# Side-chain swaps in a nanobody against cytidine deaminase

The target is cytidine deaminase from Kickxellaceae.

Target sequence: MFQFTFEEPSDQQSVELVRCSLEARENSHSPYSKLRVGASIRAVGGRIFNGCNIESCSYSPTICAERVAVASAVAAGYTQFEAIAISSDLKDAITPCGVCRQFMREFSKDLPILLVRSDGMVCRTDLTELLPGSFGPDSLDQPHRAV

Starting nanobody, numbered sequentially rather than by an antibody scheme: EVQLVESGGGVVQPGGSLRLSCAASGFTFSKYMMYWYRQAAGIERELIASIFKDGYTLYVDSVKGRFTISRDNSENTMYLQMNSLRAEDTGLYYCARPKSRSSYRVGGGDDDDYYWGQGTLVTVSS

Predicted structure:
């Protein structure tokens, strides 16, 4: 069971990222679950890319806010990231789903993650904690063994 | 030692306005986010507005455009201006301050996450 520590976002970059994620969730297309999720990812250099969940009535084409944010950044040519903030309109903070954790792992083993509670308080964690022992691009650098 | 005292509640007609105040003491007011919650009879308290240390604000959809949260750090006071009041706005209104950093389980008790005032009653009736 995870235990999270929540605190006010105190530094300007965290405050900005948290606010961006809360604003991004307002654009959610979630007519089926009625759950709005926002995500904001800051690339190296300071540029922020936003995402919100986009639900499909056929379910499997649904895309999570985190993946929209990352995809937007990559489509603009940014693949190095400083942090991601994730918000929802649920009372408690949510964590990224397993698909989103693996998607983010492609770009960073240890990406800092801000889990935003609906009252604006945050938990700081990272991808190493949320996806331990993960497979990633560095795993493919191992020599292949001919047996 | 942390004290929060709400005032300004009362009886008002639909479409009317009220201004609530929250006087804070026992802590450095300017260093904390502050919140307004409300509680209708038989319902859990619900967050309705948040204000950051620098004055940035958040609102739930049901009050957005009608309610305005503000703060005066020099007077250690937070306000809620409520306009266009509706019958469903009836309830006890609480101000709240988050507790400092703490470790707790996800989904822990809400009452343990905040310091609370005693509430001020708002009744909207024709």
């Amino acid at each position: 069971m995870f235990q999270f520590t929540f605190e006010e976002p105190s530094d300007q970059q965290s405050v900005e990222l948290v606010r961006c994620s809360l604003e991004a969730r307002e654009n959610s297309h979630s007519p089926y679950s009625k759950l709005r999720v926002g995500a904001s990812i800051r690339a190296v250099g300071g540029r922020i890319f936003n995402g919100c969940n986009i639900e499909s009535c056929s379910y499997s084409p649904t895309i999570c806010a985190e993946r929209v944010a990352v995809a937007s950044a990559v489509a603009a040519g940014y693949t190095q990231f400083e942090a991601i903030a994730i918000s929802s309109d649920l009372k408690d903070a949510i964590t990224p789903c397993g698909v989103c954790r693996q998607f983010m792992r492609e770009f960073s083993k240890d990406l800092p993650i801000l889990l935003v509670r609906s009252d604006g308080m945050v938990c700081r964690t990272d991808l190493t904690e949320l996806l331990p022992g993960s497979f990633g691009p560095d795993s493919l650098d191992q020599p292949h063994r001919a047996v | 030692e942390v004290q929060l005292v709400e005032s300004g509640g009362g009886v008002v007609q639909p479409g009317g306005s009220l201004r609530l105040s929250c006087a804070a003491s026992g802590f450095t007011f300017s260093k904390y986010m502050m919140y307004w919650y409300r509680q209708a009879a038989g319902i859990e308290r619900e967050l309705i507005a948040s204000i950051f240390k620098d004055g940035y604000t958040l609102y739930v959809d049901s009050v957005k455009g009608r309610f305005t949260i503000s703060r005066d750090n020099s007077e250690n006071t937070m306000y809620l201006q409520m306009n266009s009041l509706r019958a469903e706005d009836t309830g006890l209104y609480y101000c709240a301050r988050p507790k400092s950093r703490s470790s707790y389980r996800v989904g822990g008790g809400d009452d343990d996450d905040y310091y609370w005032g005693q509430g001020t009653l708002v009744t909207v009736s024709s």

Every structure and binding outcome here is a model's prediction, and none is an experimental measurement.

## Candidate 1

Problem: True or false: with F52Q and P98W, the nanobody is predicted to bind less well than the starting design.

Solution: True, far less well. Originally, binder F52 in CDR2 grazes target P9 and R19, while P98 in CDR3 rests against target M121. The candidate has no reliable pose. Tryptophan may be too bulky here, but either swap could be responsible. The starting design remains the current lead.

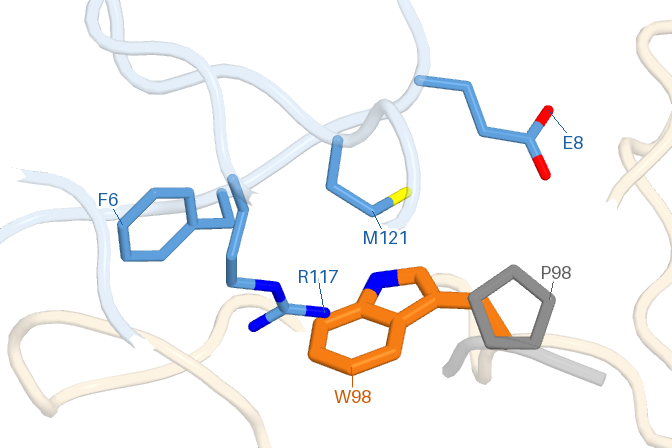
P98W near target F6, E8, R117 and M121, with the old side chain gray, the new one orange and target residues blue. In every panel, a dashed line is a polar contact in that particular model; the text follows the consensus of the predictions, so the two can differ.

## Candidate 2

Problem: Do K53I and S103R render the binder less effective?

Solution: Yes, predicted binding is far weaker, so neither is kept. In the current lead, K53 forms a salt bridge with target E8, and S103 brushes target F4. Isoleucine cannot pair with a charge, which may matter, but the candidate's placement is too uncertain to tell.

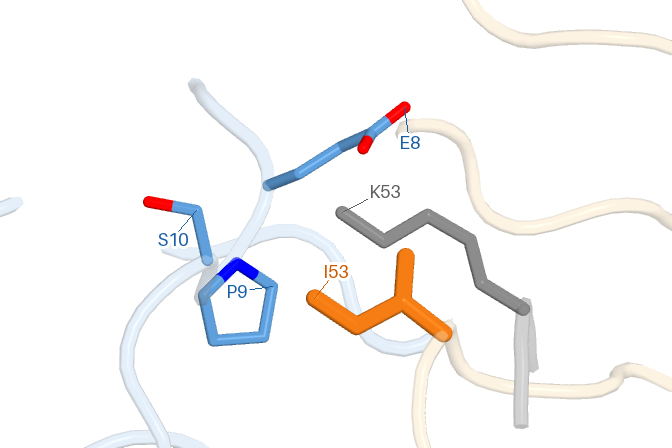
K53I near target E8, P9 and S10.

## Candidate 3

Problem: Would Y32K, Y35R, Y56E and Y104I hurt how this binder sticks to the target?

Solution: Yes, they are predicted to hurt badly, and the current lead stands. Its Y32 only skims target E8, but Y35 hydrogen-bonds to the target's D119 backbone, Y56 meets target R19 and E23, and Y104 meets target F4 and F6. No dependable pose emerges after the swaps, perhaps because so much aromatic surface disappears at once.

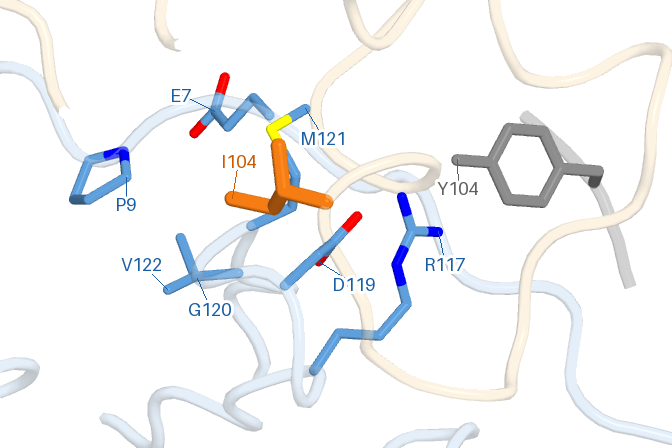
Y104I, with the variant laid onto the earlier design's pose, and target residues including E7, R117, D119 and M121.

## Candidate 4

Problem: Should we prioritize Y56H with V106I when choosing which binders to make?

Solution: No, predicted binding falls, so we set them aside. Binder Y56 lies against target R19 and hydrogen-bonds to E23, whereas binder V106 has no lasting contact. The shorter histidine might reach that target helix less well, although there is no trustworthy pose to check.

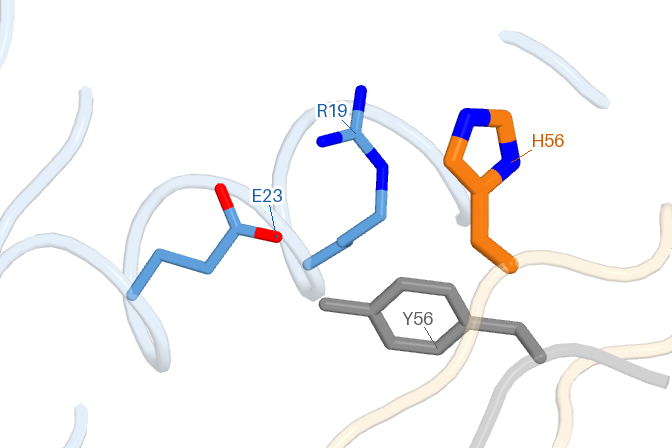
Y56H beside target R19 and E23.

## Candidate 5

Problem: Will the target be bound less tightly after Y32R and F52L?

Solution: No, more tightly, the model predicts, and this becomes the current lead. Where tyrosine grazed target E8, R32 in CDR1 forms a salt bridge, a plausible source of the gain. Binder position 52 still makes only light contact, now with target G120.

Elsewhere, binder M33 reaches target M121, and binder S50 and K53 hydrogen-bond to the target backbone at D119 and S10, respectively. Binder Y56 and Y114 lose their hydrogen bonds. With so much shifting, neither swap earns sole credit.

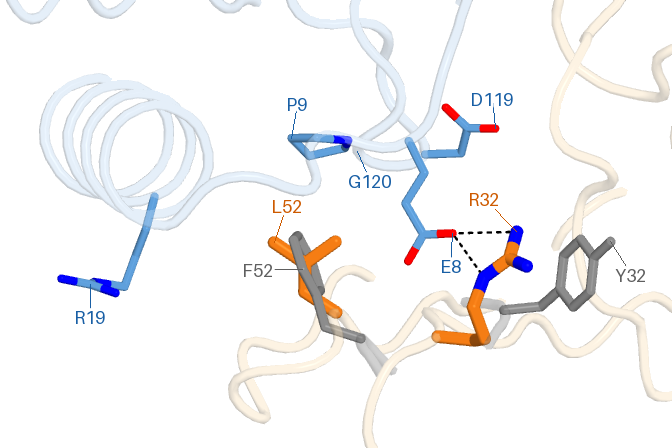
F52L and Y32R among target E8, P9, R19, D119 and G120.

## Candidate 6

Problem: Could you say whether K53F with Y104R is favourable for binding?

Solution: Yes, it is predicted to be favourable, and both swaps carry forward. Binder position 53 trades its hydrogen bond to the target's S10 backbone for packing across target S10, D11 and V15. The ring may help by covering nonpolar surface around V15. Meanwhile, binder R104 makes only glancing contacts where tyrosine lay against target Q3 and F4.

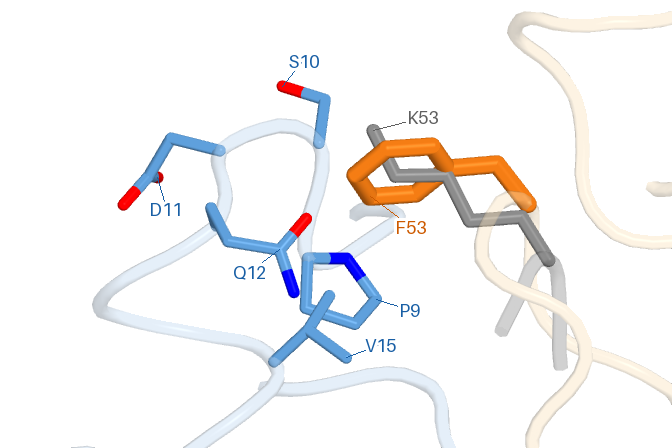
K53F beside target P9, S10, D11, Q12 and V15.

## Candidate 7

Problem: True or false: with K31R and R32V, the binder no longer binds as well as the current lead.

Solution: True, it is predicted to bind less well, and we keep neither. Valine gives up the salt bridge between binder R32 and target E8. Binder R31 only brushes E8, as the lysine did, suggesting that a neighbouring positive charge cannot stand in for a well-placed one.

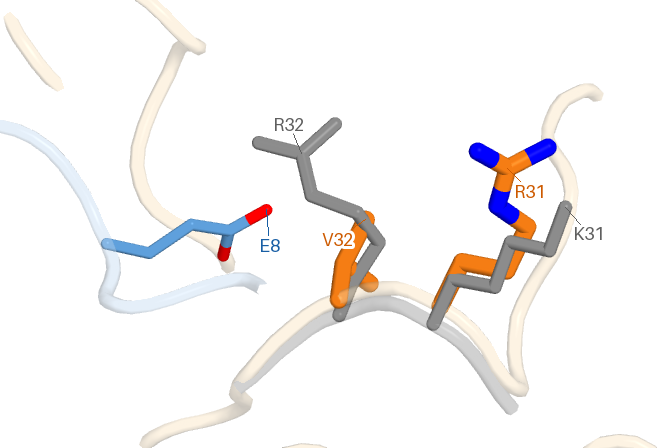
R32V and K31R near target E8.

## Candidate 8

Problem: Do L58I and S102R render the binder less effective?

Solution: No, more effective by prediction, making this the current lead. Binder I58 retains contact with target L22 but lets go of D119. Binder position 102 exchanges hydrogen bonds with target R117 and the F6 backbone for packing and a salt bridge with target E7.

Next door, binder R101 gains a backbone hydrogen bond with target E8, and binder F53 reaches target P9. These gains may outweigh the lost bonds and the packing lost by binder P98 and V106.

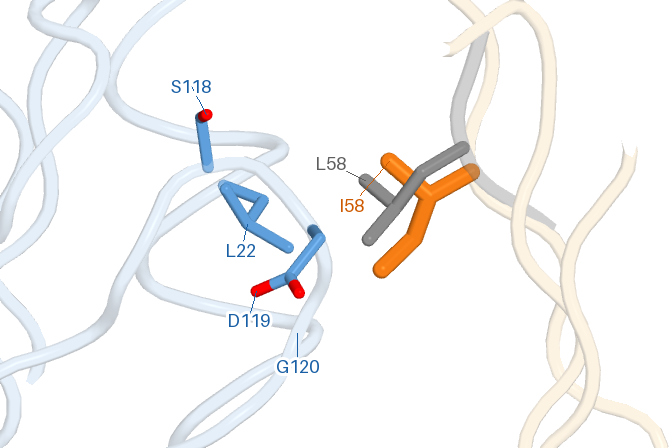
L58I near target L22, S118, D119 and G120.

## Candidate 9

Problem: Would R32K and M33I hurt the binder's hold on the target?

Solution: Yes, they are expected to hurt, so the current lead stays. Binder K32 still forms the salt bridge with target E8, and I33 keeps its backbone bond to that residue. However, the shorter, branched isoleucine misses target M121, and binder R101 loses its backbone bond to target E8. Reach may matter alongside charge, though the swaps cannot be judged separately.

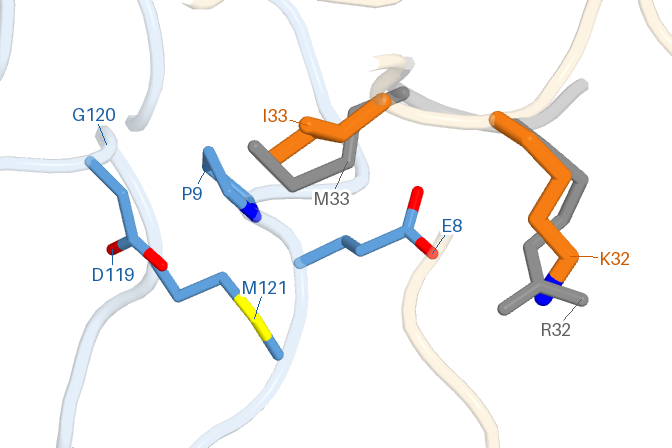
M33I and R32K among target E8, P9, D119, G120 and M121.

## Candidate 10

Problem: Should S50V with Y56D be a priority to make?

Solution: No, predicted binding falls sharply, and both are dropped. Binder V50 touches target D119 but lacks the hydroxyl with which serine bonded to its backbone. Binder D56 keeps contact with target R19, adds a salt bridge to it and reaches target V15. That sounds attractive, but the new charge pair may not repay the loss of a ring and a hydrogen bond.

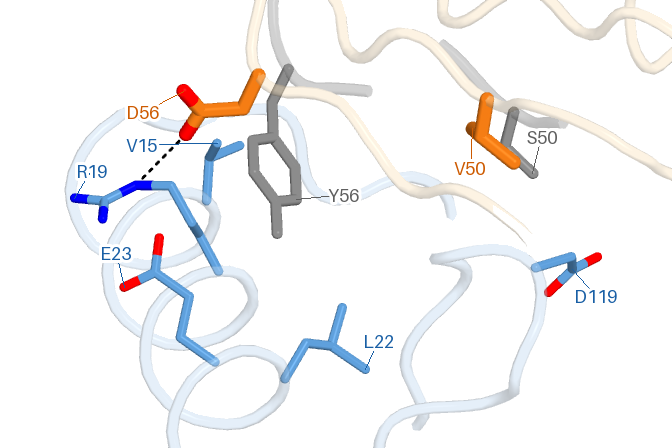
Y56D and S50V among target V15, R19, L22, E23 and D119.

## Candidate 11

Problem: Will the target be held less tightly after P98M, S103I, R105S and G109S?

Solution: No, the prediction is tighter binding, and all four CDR3 swaps enter the current lead. Binder M98 settles against target M121, where proline had only grazed target E8. Binder S105 replaces a loosely engaged arginine, pairing backbones with target F4 and resting on F6.

Binder I103 preserves the backbone bond to target F6, while binder position 109 still has no steady contact. Nonpolar packing and longer backbone pairing along the target strand could both contribute.

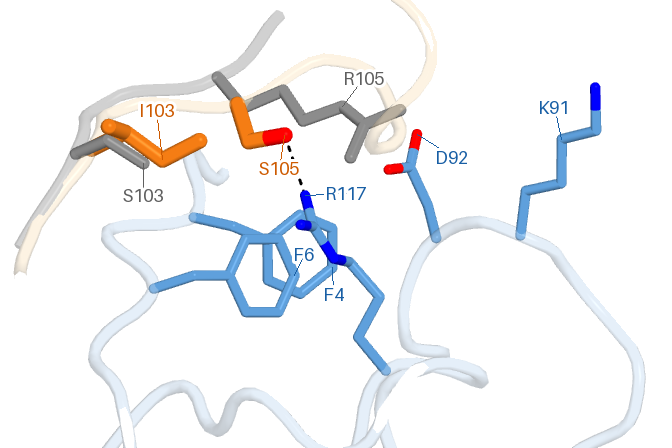
R105S and S103I near target F4, F6, K91, D92 and R117.

## Candidate 12

Problem: Can anyone say whether F53K with S105R is a favourable change?

Solution: It is unfavourable for predicted binding, so the current lead holds. Binder K53 recovers its hydrogen bond to target S10 but gives up the ring's contacts with target P9, D11 and V15. Binder R105 keeps its backbone bond to target F4 but comes off F6. Lost packing at either site could explain the decline.

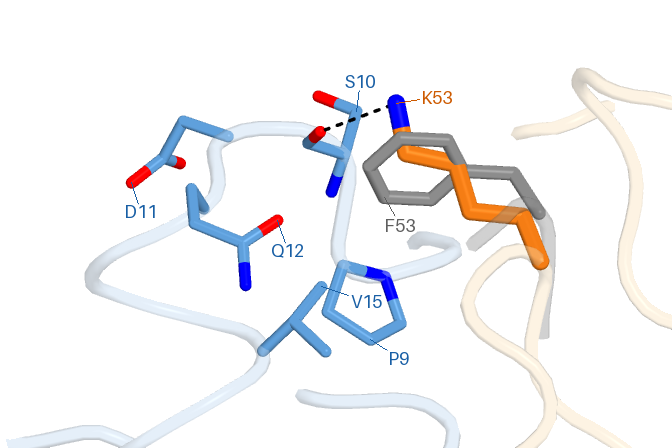
F53K beside target P9, S10, D11, Q12 and V15.

## Candidate 13

Problem: True or false: K31D and M98L leave the binder weaker than the current lead.

Solution: False, it is predicted to bind about as well, and the current lead is retained. Binder L98 meets target M121 as methionine did, so either nonpolar chain seems acceptable. Binder position 31 hardly engages target E8 with either charge, which may be why the reversal is tolerated.

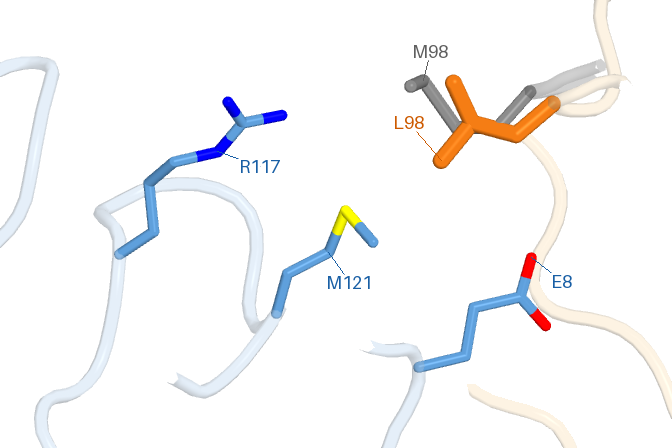
M98L near target E8, R117 and M121.

## Candidate 14

Problem: Do R32Y and Y56F make the binder less effective?

Solution: Yes, modelled binding weakens, and neither is adopted. Binder F56 stays against target R19 and adds L22, whereas binder Y32 loses the salt bridge with target E8. The missing charge pair is the likelier cause, although contacts with target V15, D92 and D119 also fall away elsewhere.

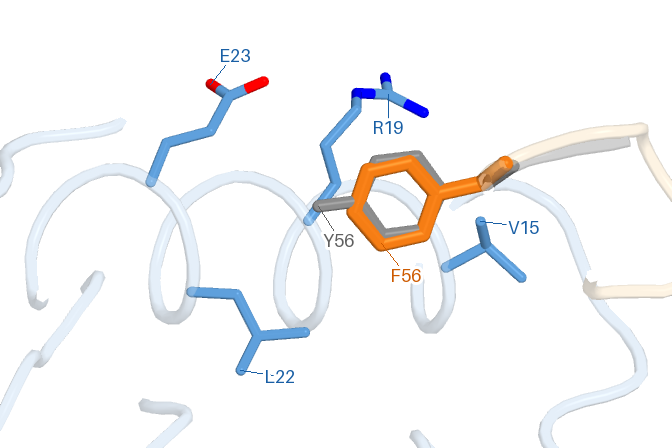
Y56F beside target V15, R19, L22 and E23.

## Candidate 15

Problem: Would I103Y and S105R hurt how the binder sticks?

Solution: No, little effect is predicted, and the current lead remains. Both positions keep their backbone bonds. Binder Y103 adds packing with target F6, R117 and M121, plus a hydrogen bond to R117. Binder R105 forms a salt bridge with target D92 but approaches the target's positive R117, and binder G107 loses its bond to D92. The gains and costs may cancel.

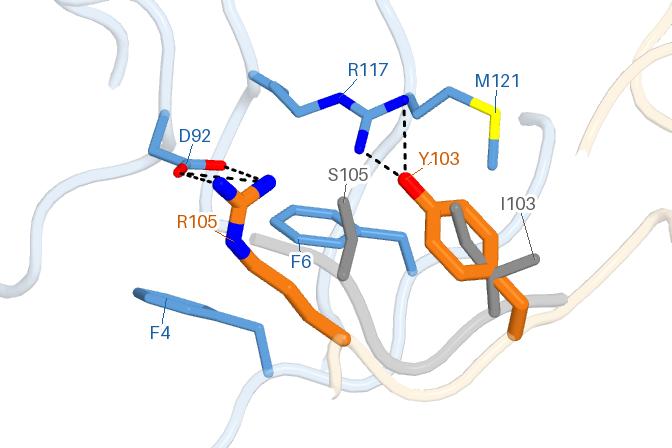
I103Y and S105R among target F4, F6, D92, R117 and M121.

## Candidate 16

Problem: Should we prioritize a binder carrying R32N and R101W?

Solution: No, computed binding drops steeply, so we keep the current lead. Neutral N32 loses the binder's salt bridge to target E8. Binder W101 loses the backbone bond to the same residue and merely skims the surface. Releasing both holds on E8 may explain the size of the drop.

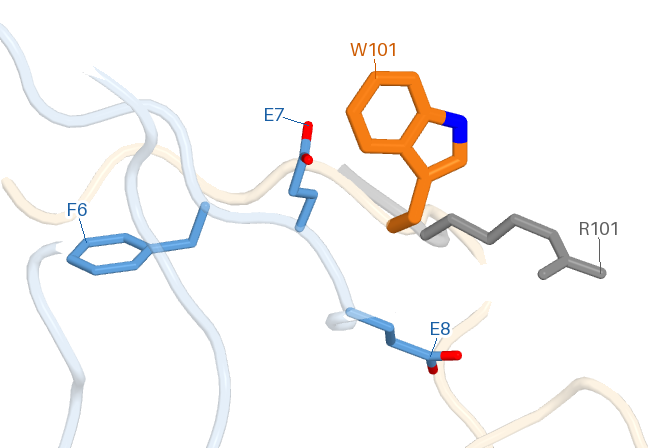
R101W near target F6, E7 and E8.

## What the target wants from a binder

Candidate 11 is the best overall, with a confidently modelled interface and far better predicted binding than the start. It carries Y32R, F52L, K53F, L58I, P98M, S102R, S103I, Y104R, R105S and G109S.

Final sequence: EVQLVESGGGVVQPGGSLRLSCAASGFTFSKRMMYWYRQAAGIERELIASILFDGYTIYVDSVKGRFTISRDNSENTMYLQMNSLRAEDTGLYYCARMKSRRIRSVGGSDDDDYYWGQGTLVTVSS

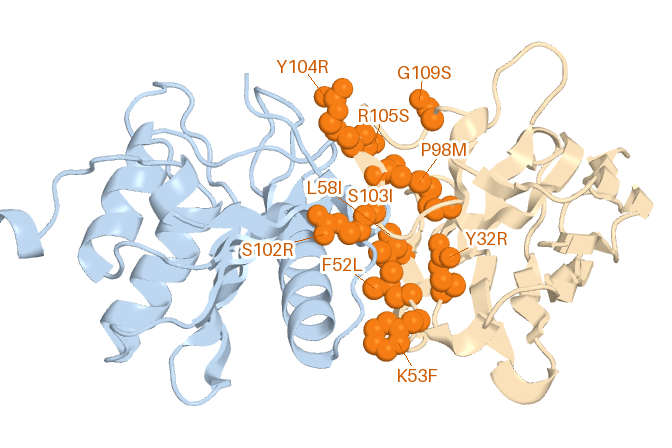
The whole final complex, with the target pale blue, the binder pale orange and side chains that differ from the start as orange spheres.

Because the swaps come in groups, preferences at single positions are inferences. Around target E8, the predictions favour arginine at binder position 32, supported by backbone bonds from binder M33 and R101. Against target M121, they favour binder M33 and methionine or leucine at 98. At target D119, they favour keeping the hydrogen-bonding hydroxyls of binder Y35 and S50.

Across target P9, V15, R19 and L22, the predictions favour an aromatic and nonpolar CDR2 face made of L52, F53, Y56 and I58. In CDR3, they favour backbone pairing from positions 103 and 105 to target F6 and F4, with some freedom in side chain. Framework D61 and K64 form salt bridges with target R36 and E26, but no candidate varies them.

The predictions argue against replacing binder R32, giving up the ring at 53, putting acidic residues at 56, removing the hydroxyl at 50, or placing tryptophan at 98 or 101. They also suggest judging any new salt bridge by the packing and hydrogen bonds lost along with it.